Nanobody variants against a Tardiphaga DUF1488 protein

The surface covered by the binder combined strands, loops and a helical stretch, with charged and hydrophobic side chains close together. The target was a DUF1488 domain-containing protein from an unclassified Tardiphaga, possibly one domain of the full protein. No experiments were used: all structures and binding effects were computational predictions.

Target sequence: MWKWTIKFDKAFEIPTYRVKANGLIVGTIRKLGTEWSWEVAFPGQTMPDECRGTRPTRDECQEAIRETVQALTKGMSRDEAIGMIVSGIYLT

Starting nanobody (VHH): EVQLVESGGGLVQAGGSLRLSCAASGSISSIYVMGWYRQAPGKQRVVVASIDDDGDIYYSNSVKGRFTISRDNAKNTVYLQMNSLKPEDTAVYYCWLVASGNTYYWGQGTQVTVSS

This is the structural model for those sequences.
Amino acid sequence: MWKWTIKFDKAFEIPTYRVKANGLIVGTIRKLGTEWSWEVAFPGQTMPDECRGTRPTRDECQEAIRETVQALTKGMSRDEAIGMIVSGIYLT
Amino acid sequence: EVQLVESGGGLVQAGGSLRLSCAASGSISSIYVMGWYRQAPGKQRVVVASIDDDGDIYYSNSVKGRFTISRDNAKNTVYLQMNSLKPEDTAVYYCWLVASGNTYYWGQGTQVTVSS
Repeated sequence: MWKWTIKFDKAFEIPTYRVKANGLIVGTIRKLGTEWSWEVAFPGQTMPDECRGTRPTRDECQEAIRETVQALTKGMSRDEAIGMIVSGIYLT
Repeated sequence: EVQLVESGGGLVQAGGSLRLSCAASGSISSIYVMGWYRQAPGKQRVVVASIDDDGDIYYSNSVKGRFTISRDNAKNTVYLQMNSLKPEDTAVYYCWLVASGNTYYWGQGTQVTVSS
């Protein structure tokens, strides 16, 4: 069961939001002119191209991130999914 | 460059308590998440607990109710209060953090040994 939240990230000049799953940051949404960009990014991991894109609205970007993370973690328990999401922290 | 320095590990009897600390220093933009993972001999690394800059907390099921994570943002320090320790809690505990720009850091680890 996933708990999703979104928070404004004041560290950037461009309006940027962090998307969290179960308290872990899994992606970002940024306003770029009239569109919004989205990205799934797990710490220390290189993500394939299908883990990013653009949508006309912020809500659609949230859905794209949720769908992407759910696809990447399909069939995993909560602890397994969290372990995979943060597995890049263990490298080097 | 960022440095994470863990302290508070040691040897303790089952049922006992330890408090781990981890201080972050150096050129850090914004710290989004701080947390702990552990690795026991012959086992995979697992996240134990994390706390983000909004105070949202995650615990693994194995430590929920026994461990408490907290954070002092003024000191860029995360703490892990470990109560009701069990032999299966024996591991090297590593501090980690995530900063802006999807940048991560981790410490060198501190040994926690729980004797039966």

Residues are numbered sequentially along each chain, without an antibody numbering scheme. Every mutation was in the binder, and each variant was compared with the parent sequence, meaning the best design up to that point. The starting nanobody had no reliably predicted binding position.

1. With Y104L in CDR3, predicted binding was stronger. The nanobody now took up a defined position, with the new leucine against target I89. A smaller aliphatic side chain may have fitted this hydrophobic loop better than tyrosine, though there were no earlier contacts to compare. This variant became the parent sequence.

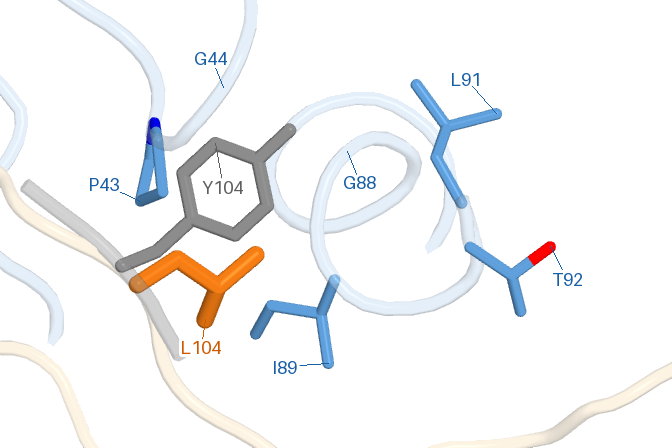
Y104L near target P43, I89 and L91, with the old side chain gray, the new one orange and target residues blue. Only one of the repeated predictions is pictured each time, with dashes for its possible hydrogen bonds; the text counts only contacts that most of the models share.

2. D53G in CDR2 made computed binding go down. The aspartate had formed a salt bridge with target R18, and with glycine the nanobody could no longer be placed reliably. Losing the charge probably mattered, and glycine may also have loosened the loop.

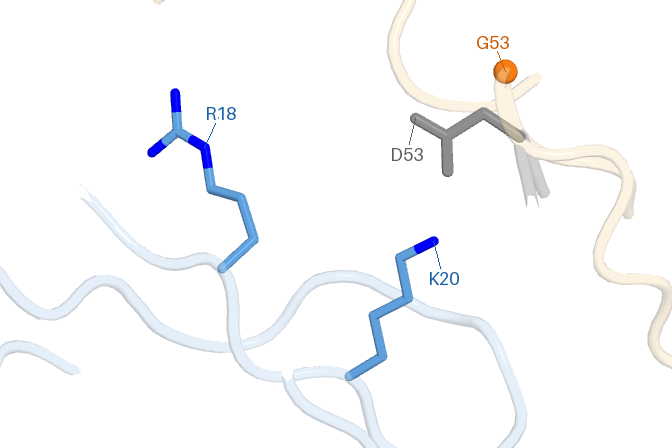
D53G beside target R18 and K20.

3. Y32S in CDR1 was combined with D54V in CDR2, and the predicted effect was negative. The tyrosine had hydrogen-bonded to target D9 and rested on R18 and I25, while the aspartate had lain against target K7 and paired with K20. No dependable complex remained, and either mutation could have been responsible.

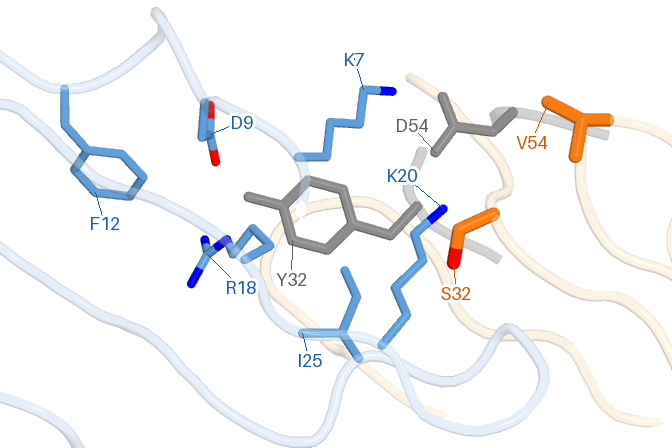
Y32S and D54V with target K7, D9, R18, K20 and I25.

4. The variant carrying D54A in CDR2 and N102A in CDR3 was expected to be a much weaker binder. Alanine could supply neither the aspartate's salt bridge to target K20 nor the asparagine's hydrogen bond to the backbone of target F42. The binding position became uncertain, with neither loss tested separately.

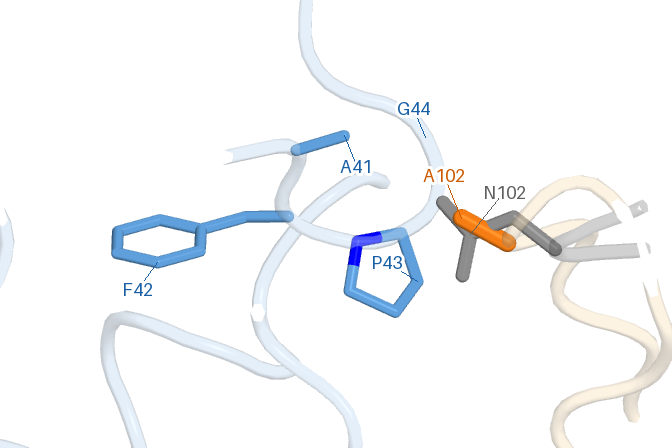
N102A beside target A41, F42 and P43.

5. For Y58N in CDR2, computed binding went up. The tyrosine had lain on target helix residues R78 and I82 and hydrogen-bonded to D79. Asparagine instead made hydrogen bonds to target N22, including its backbone, and R78, suggesting that a short amide suited this polar spot. Binder D53 gained a salt bridge to target K7, binder V46 reached target L91, and the backbone of binder Y59 bonded to target R78, although binder V47 left target V86. The mutation was carried forward.

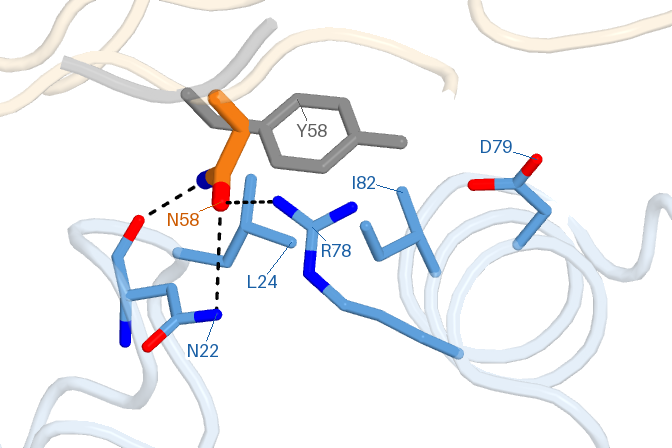
Y58N among target N22, R78, D79 and I82.

6. V33A in CDR1 together with D52S in CDR2 gave weaker predicted binding. Valine had packed against target I25, whereas alanine only grazed L24. Serine stayed on target G23 but lacked the aspartate's salt bridge to K20, and binder D53 lost its link to target K7. Reduced hydrophobic packing was a plausible cause, but the mutations were not separated.

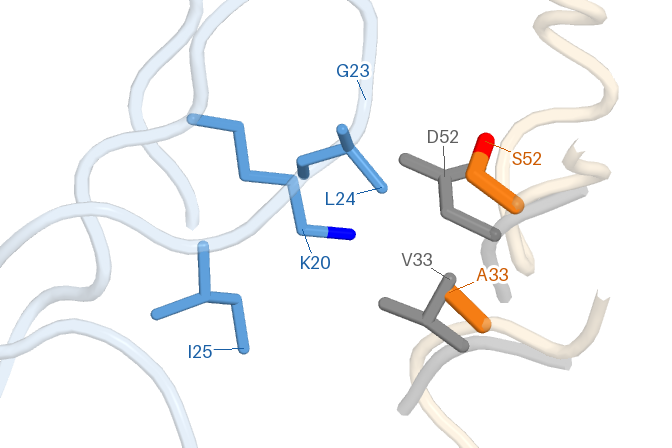
D52S and V33A with target K20, G23, L24 and I25.

7. D52E in CDR2 had a strongly negative predicted effect. Glutamate preserved the charge that had paired with target K20, yet no convincing complex formed. The aspartate had sat directly against target G23, so there may have been no room for a longer side chain.

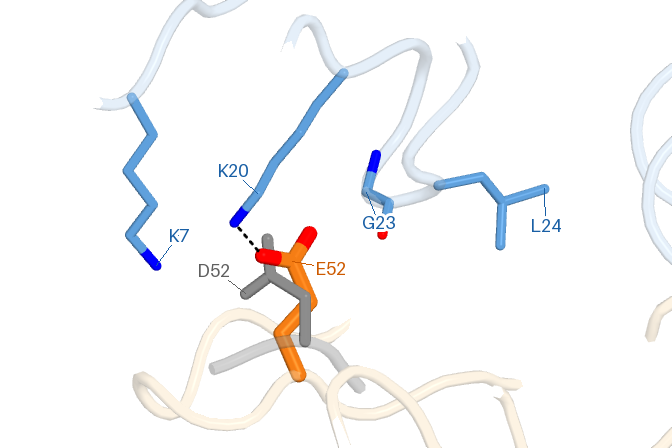
D52E near target K7, K20 and G23.

8. When Y32R in CDR1 was paired with D53G in CDR2, computed binding fell sharply and the nanobody had no settled position. The tyrosine had contacted target D9, R18 and I25, and the aspartate had formed salt bridges with target K7, R18 and K20. Removing an acid while adding arginine probably worked against this basic patch, though D53G alone had already been disruptive.

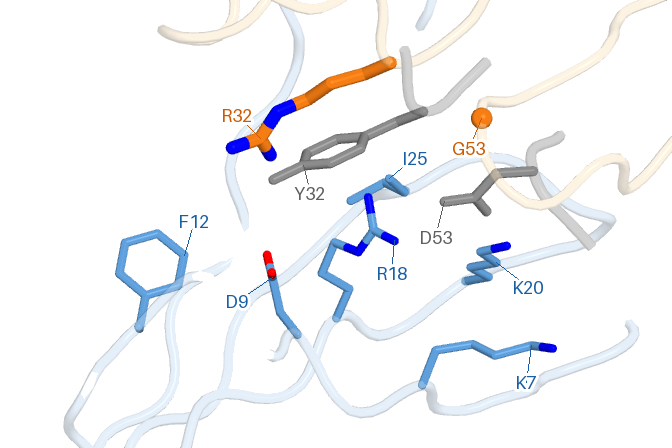
Y32R and D53G with target K7, D9, R18, K20 and I25.

9. With V98W in CDR3, the nanobody was expected to be a far weaker binder. Tryptophan kept the valine's contact with target P43 and also reached I25. However, binder Y32 lost its hold on target D9 and I25, and binder V46 left target L91. The large ring seemed to displace other interactions, and new CDR2 contacts did not compensate.

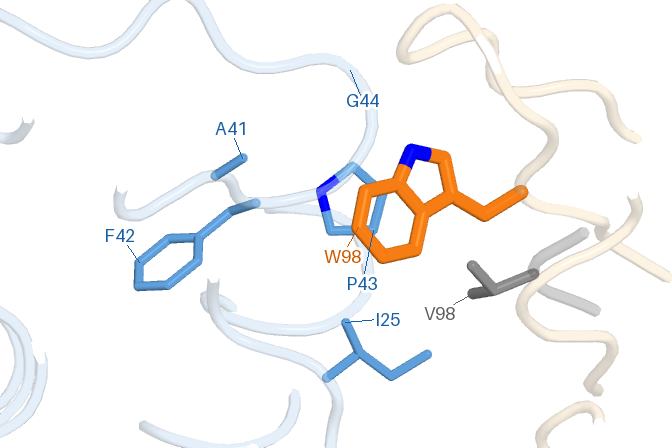
V98W beside target I25, F42 and P43.

10. Y32W in CDR1 and D52N in CDR2 together made predicted binding much weaker. Tryptophan still covered target R18 and I25 but lacked the tyrosine's hydrogen bond to D9. Asparagine traded the salt bridge with target K20 for a hydrogen bond to the G23 backbone. Binder V46 and L104 also lost packing on target L91 and S87, respectively, so no single cause stood out.

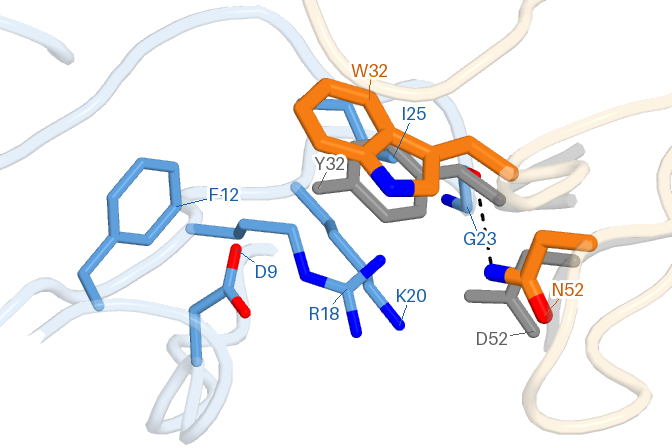
Y32W and D52N with target D9, R18, K20, G23 and I25.

11. The predicted effect of Y32P in CDR1 with D52S in CDR2 was negative. Proline retained the tyrosine's contact with target I25 but not those with D9 and R18. Serine touched target G23 without pairing with K20. Binder D53 also parted from target R18, and binder D54 no longer packed against target K7, suggesting a looser fit over the basic strands.

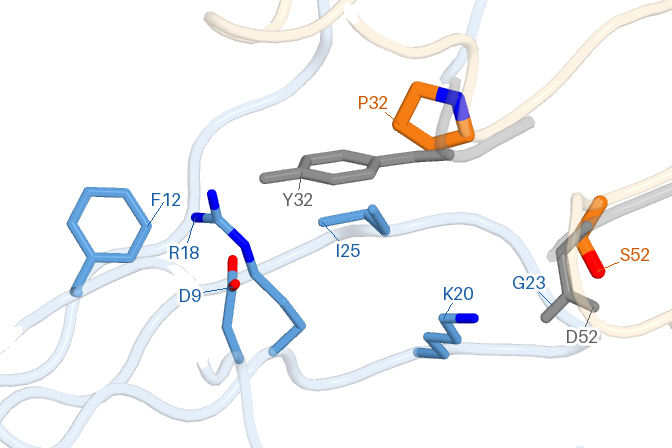
Y32P and D52S near target D9, R18, K20, G23 and I25.

12. Y59W in CDR2 with L104I in CDR3 left computed binding about the same. Position 59 lost its backbone hydrogen bond to target R78 and only brushed that residue. Position 104 moved from target V86 and S87 to P43 and V86, while binder V47 and W106 also met target V86. Gains and losses may have balanced, and the parent sequence was retained.

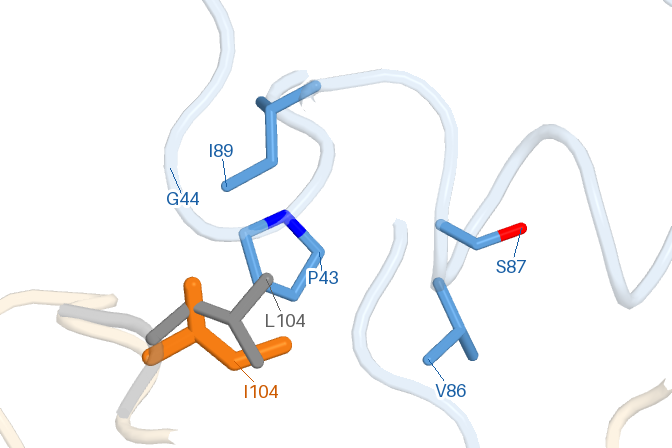
L104I near target P43, V86 and S87.

13. With S100F and N102I, both in CDR3, predicted binding was much stronger. Position 100 had no persistent target contact before or after. The asparagine had hydrogen-bonded to the backbone of target A41 and touched P43, whereas isoleucine packed across A41, F42 and P43, a nonpolar surface that plausibly suited it. In CDR1, binder Y32 lost its contacts as binder I31 settled on target K7, D9 and R18. The contacts pointed toward N102I, but an indirect contribution from S100F remained possible. Both entered the parent sequence.

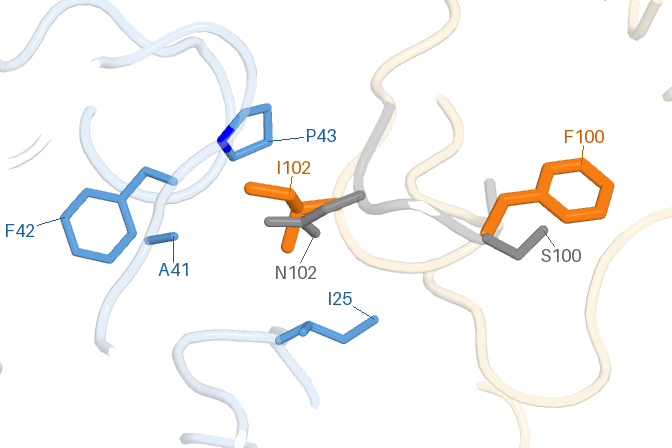
N102I and S100F with target I25, A41, F42 and P43.

14. S50L and D53Q, both in CDR2, sent computed binding steeply down, and no reliable complex was obtained. The serine had only skimmed target L24, while the aspartate had paired with target K7 and K20. Neutral glutamine could not form those salt bridges, and leucine may have added crowding.

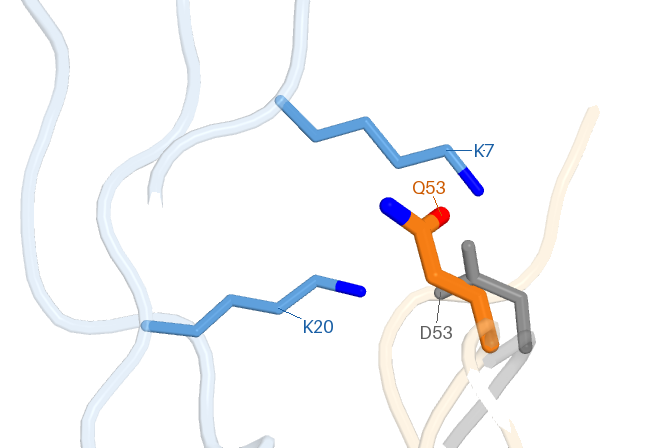
D53Q beside target K7 and K20, with the variant laid onto the parent's pose.

15. For D54Q in CDR2, the predicted effect was strongly negative. The aspartate had formed salt bridges with target K7 and K20, and without it the binding position was undefined. Since glutamine is still polar, this single mutation suggested a need for negative charge, possibly on a short side chain.

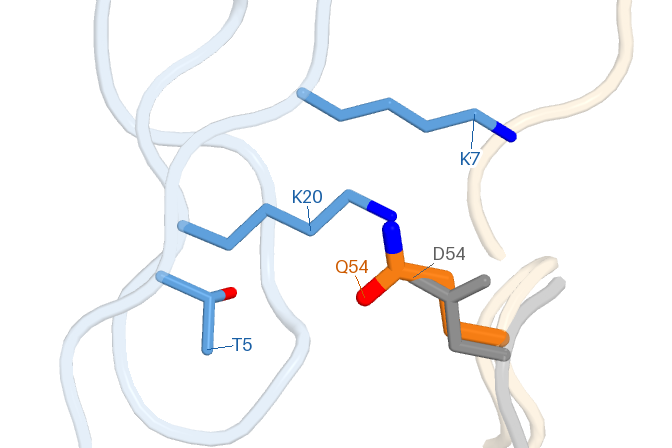
D54Q near target T5, K7 and K20.

16. The variant with Y59K in CDR2 and L104M in CDR3 was expected to be a much weaker binder. The tyrosine had lightly touched target R78 and D79, while lysine made no lasting contact. Methionine kept the leucine's contact with target P43 and added V86 and S87. Binder Y32 also took over from binder I31 at target D9 and R18. These contacts did not clearly explain so large a drop.

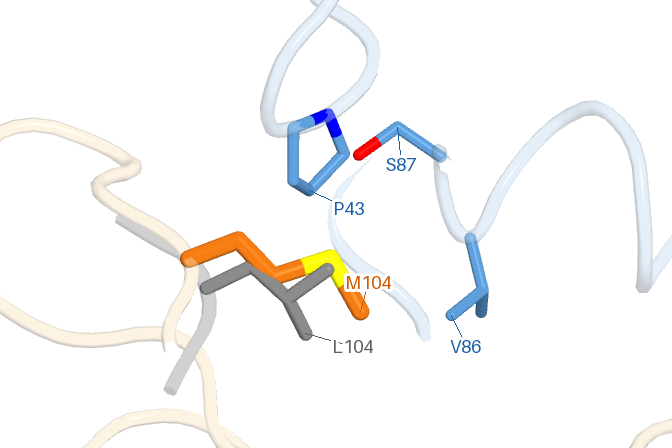
L104M with target P43, V86 and S87.

17. Combining D52S in CDR2 with V98I in CDR3 gave stronger predicted binding. Serine again kept target G23 and gave up the salt bridge to K20. Isoleucine held target P43, as valine had, and extended to V86, perhaps filling space without tryptophan's bulk. Binder D56 gained packing on target N22 and G23, while binder S60 lost a hydrogen bond to target D79. Neither mutation could be credited alone, but the salt bridge at position 52 appeared dispensable here. Both were kept.

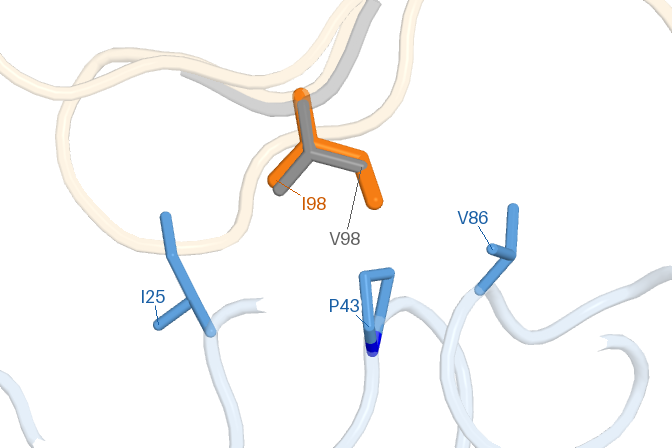
V98I beside target I25, P43 and V86.

18. With I31D in CDR1 and D54Q in CDR2, computed binding went down substantially. Isoleucine had spanned target K7, D9, R18 and I25, but aspartate kept only K7 and added a salt bridge to K20. Glutamine at position 54 lost the salt bridges to target K7 and K20, and binder V33 left target I25. The new acid apparently could not replace the old one, though lost packing may also have contributed.

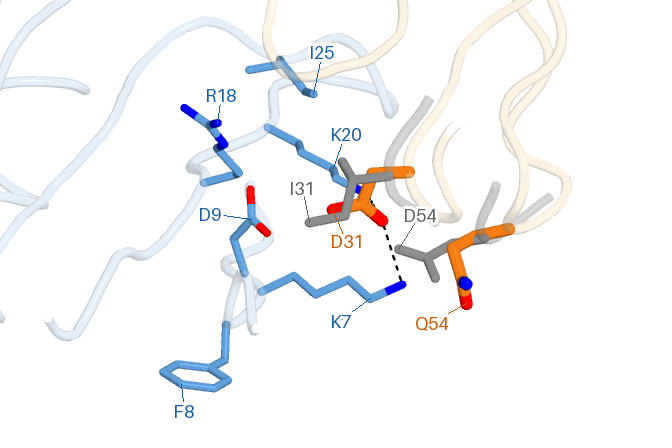
I31D and D54Q with target K7, D9, R18, K20 and I25.

The best design overall was variant 17, carrying D52S, Y58N, V98I, S100F, N102I and Y104L. It had a confidently modelled interface and was expected to be a far stronger binder than the starting nanobody.

Final sequence: EVQLVESGGGLVQAGGSLRLSCAASGSISSIYVMGWYRQAPGKQRVVVASISDDGDINYSNSVKGRFTISRDNAKNTVYLQMNSLKPEDTAVYYCWLIAFGITLYWGQGTQVTVSS

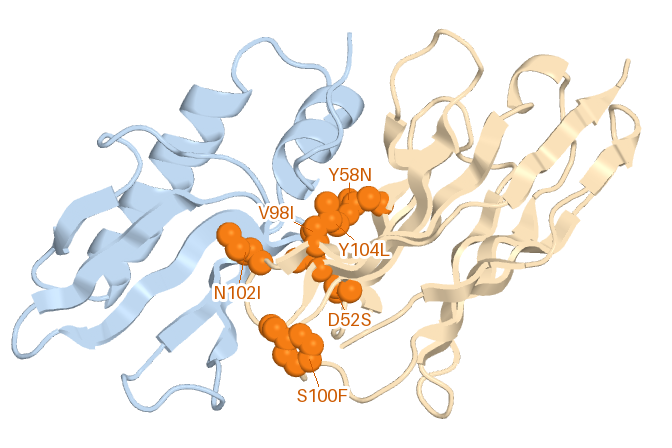
The final complex, with the target pale blue, the binder pale orange and side chains that differ from the start as orange spheres.

Against this target, the predictions favored aspartates at binder positions 53 and 54, facing target K7 and K20. Every variant that replaced either had weaker predicted binding. Nearby, they favored a short side chain at binder position 52 against target G23, and asparagine at 58 to hydrogen-bond with target N22. Binder D56 added a salt bridge to target K3.

Across the nonpolar surface, the predictions favored medium-sized aliphatic residues: binder I31 and V33 over target I25, binder I102 on target A41, F42 and P43, and binder I98 and L104 at target P43. Binder framework residues completed the interface, with V47 and W96 on target V86, and Y37 and R45 on target I89. The predictions argued against neutralizing binder position 53 or 54, lengthening 52 to glutamate, or placing tryptophan at 98. Changes at binder positions 31 to 33 also fared poorly, though always alongside another mutation.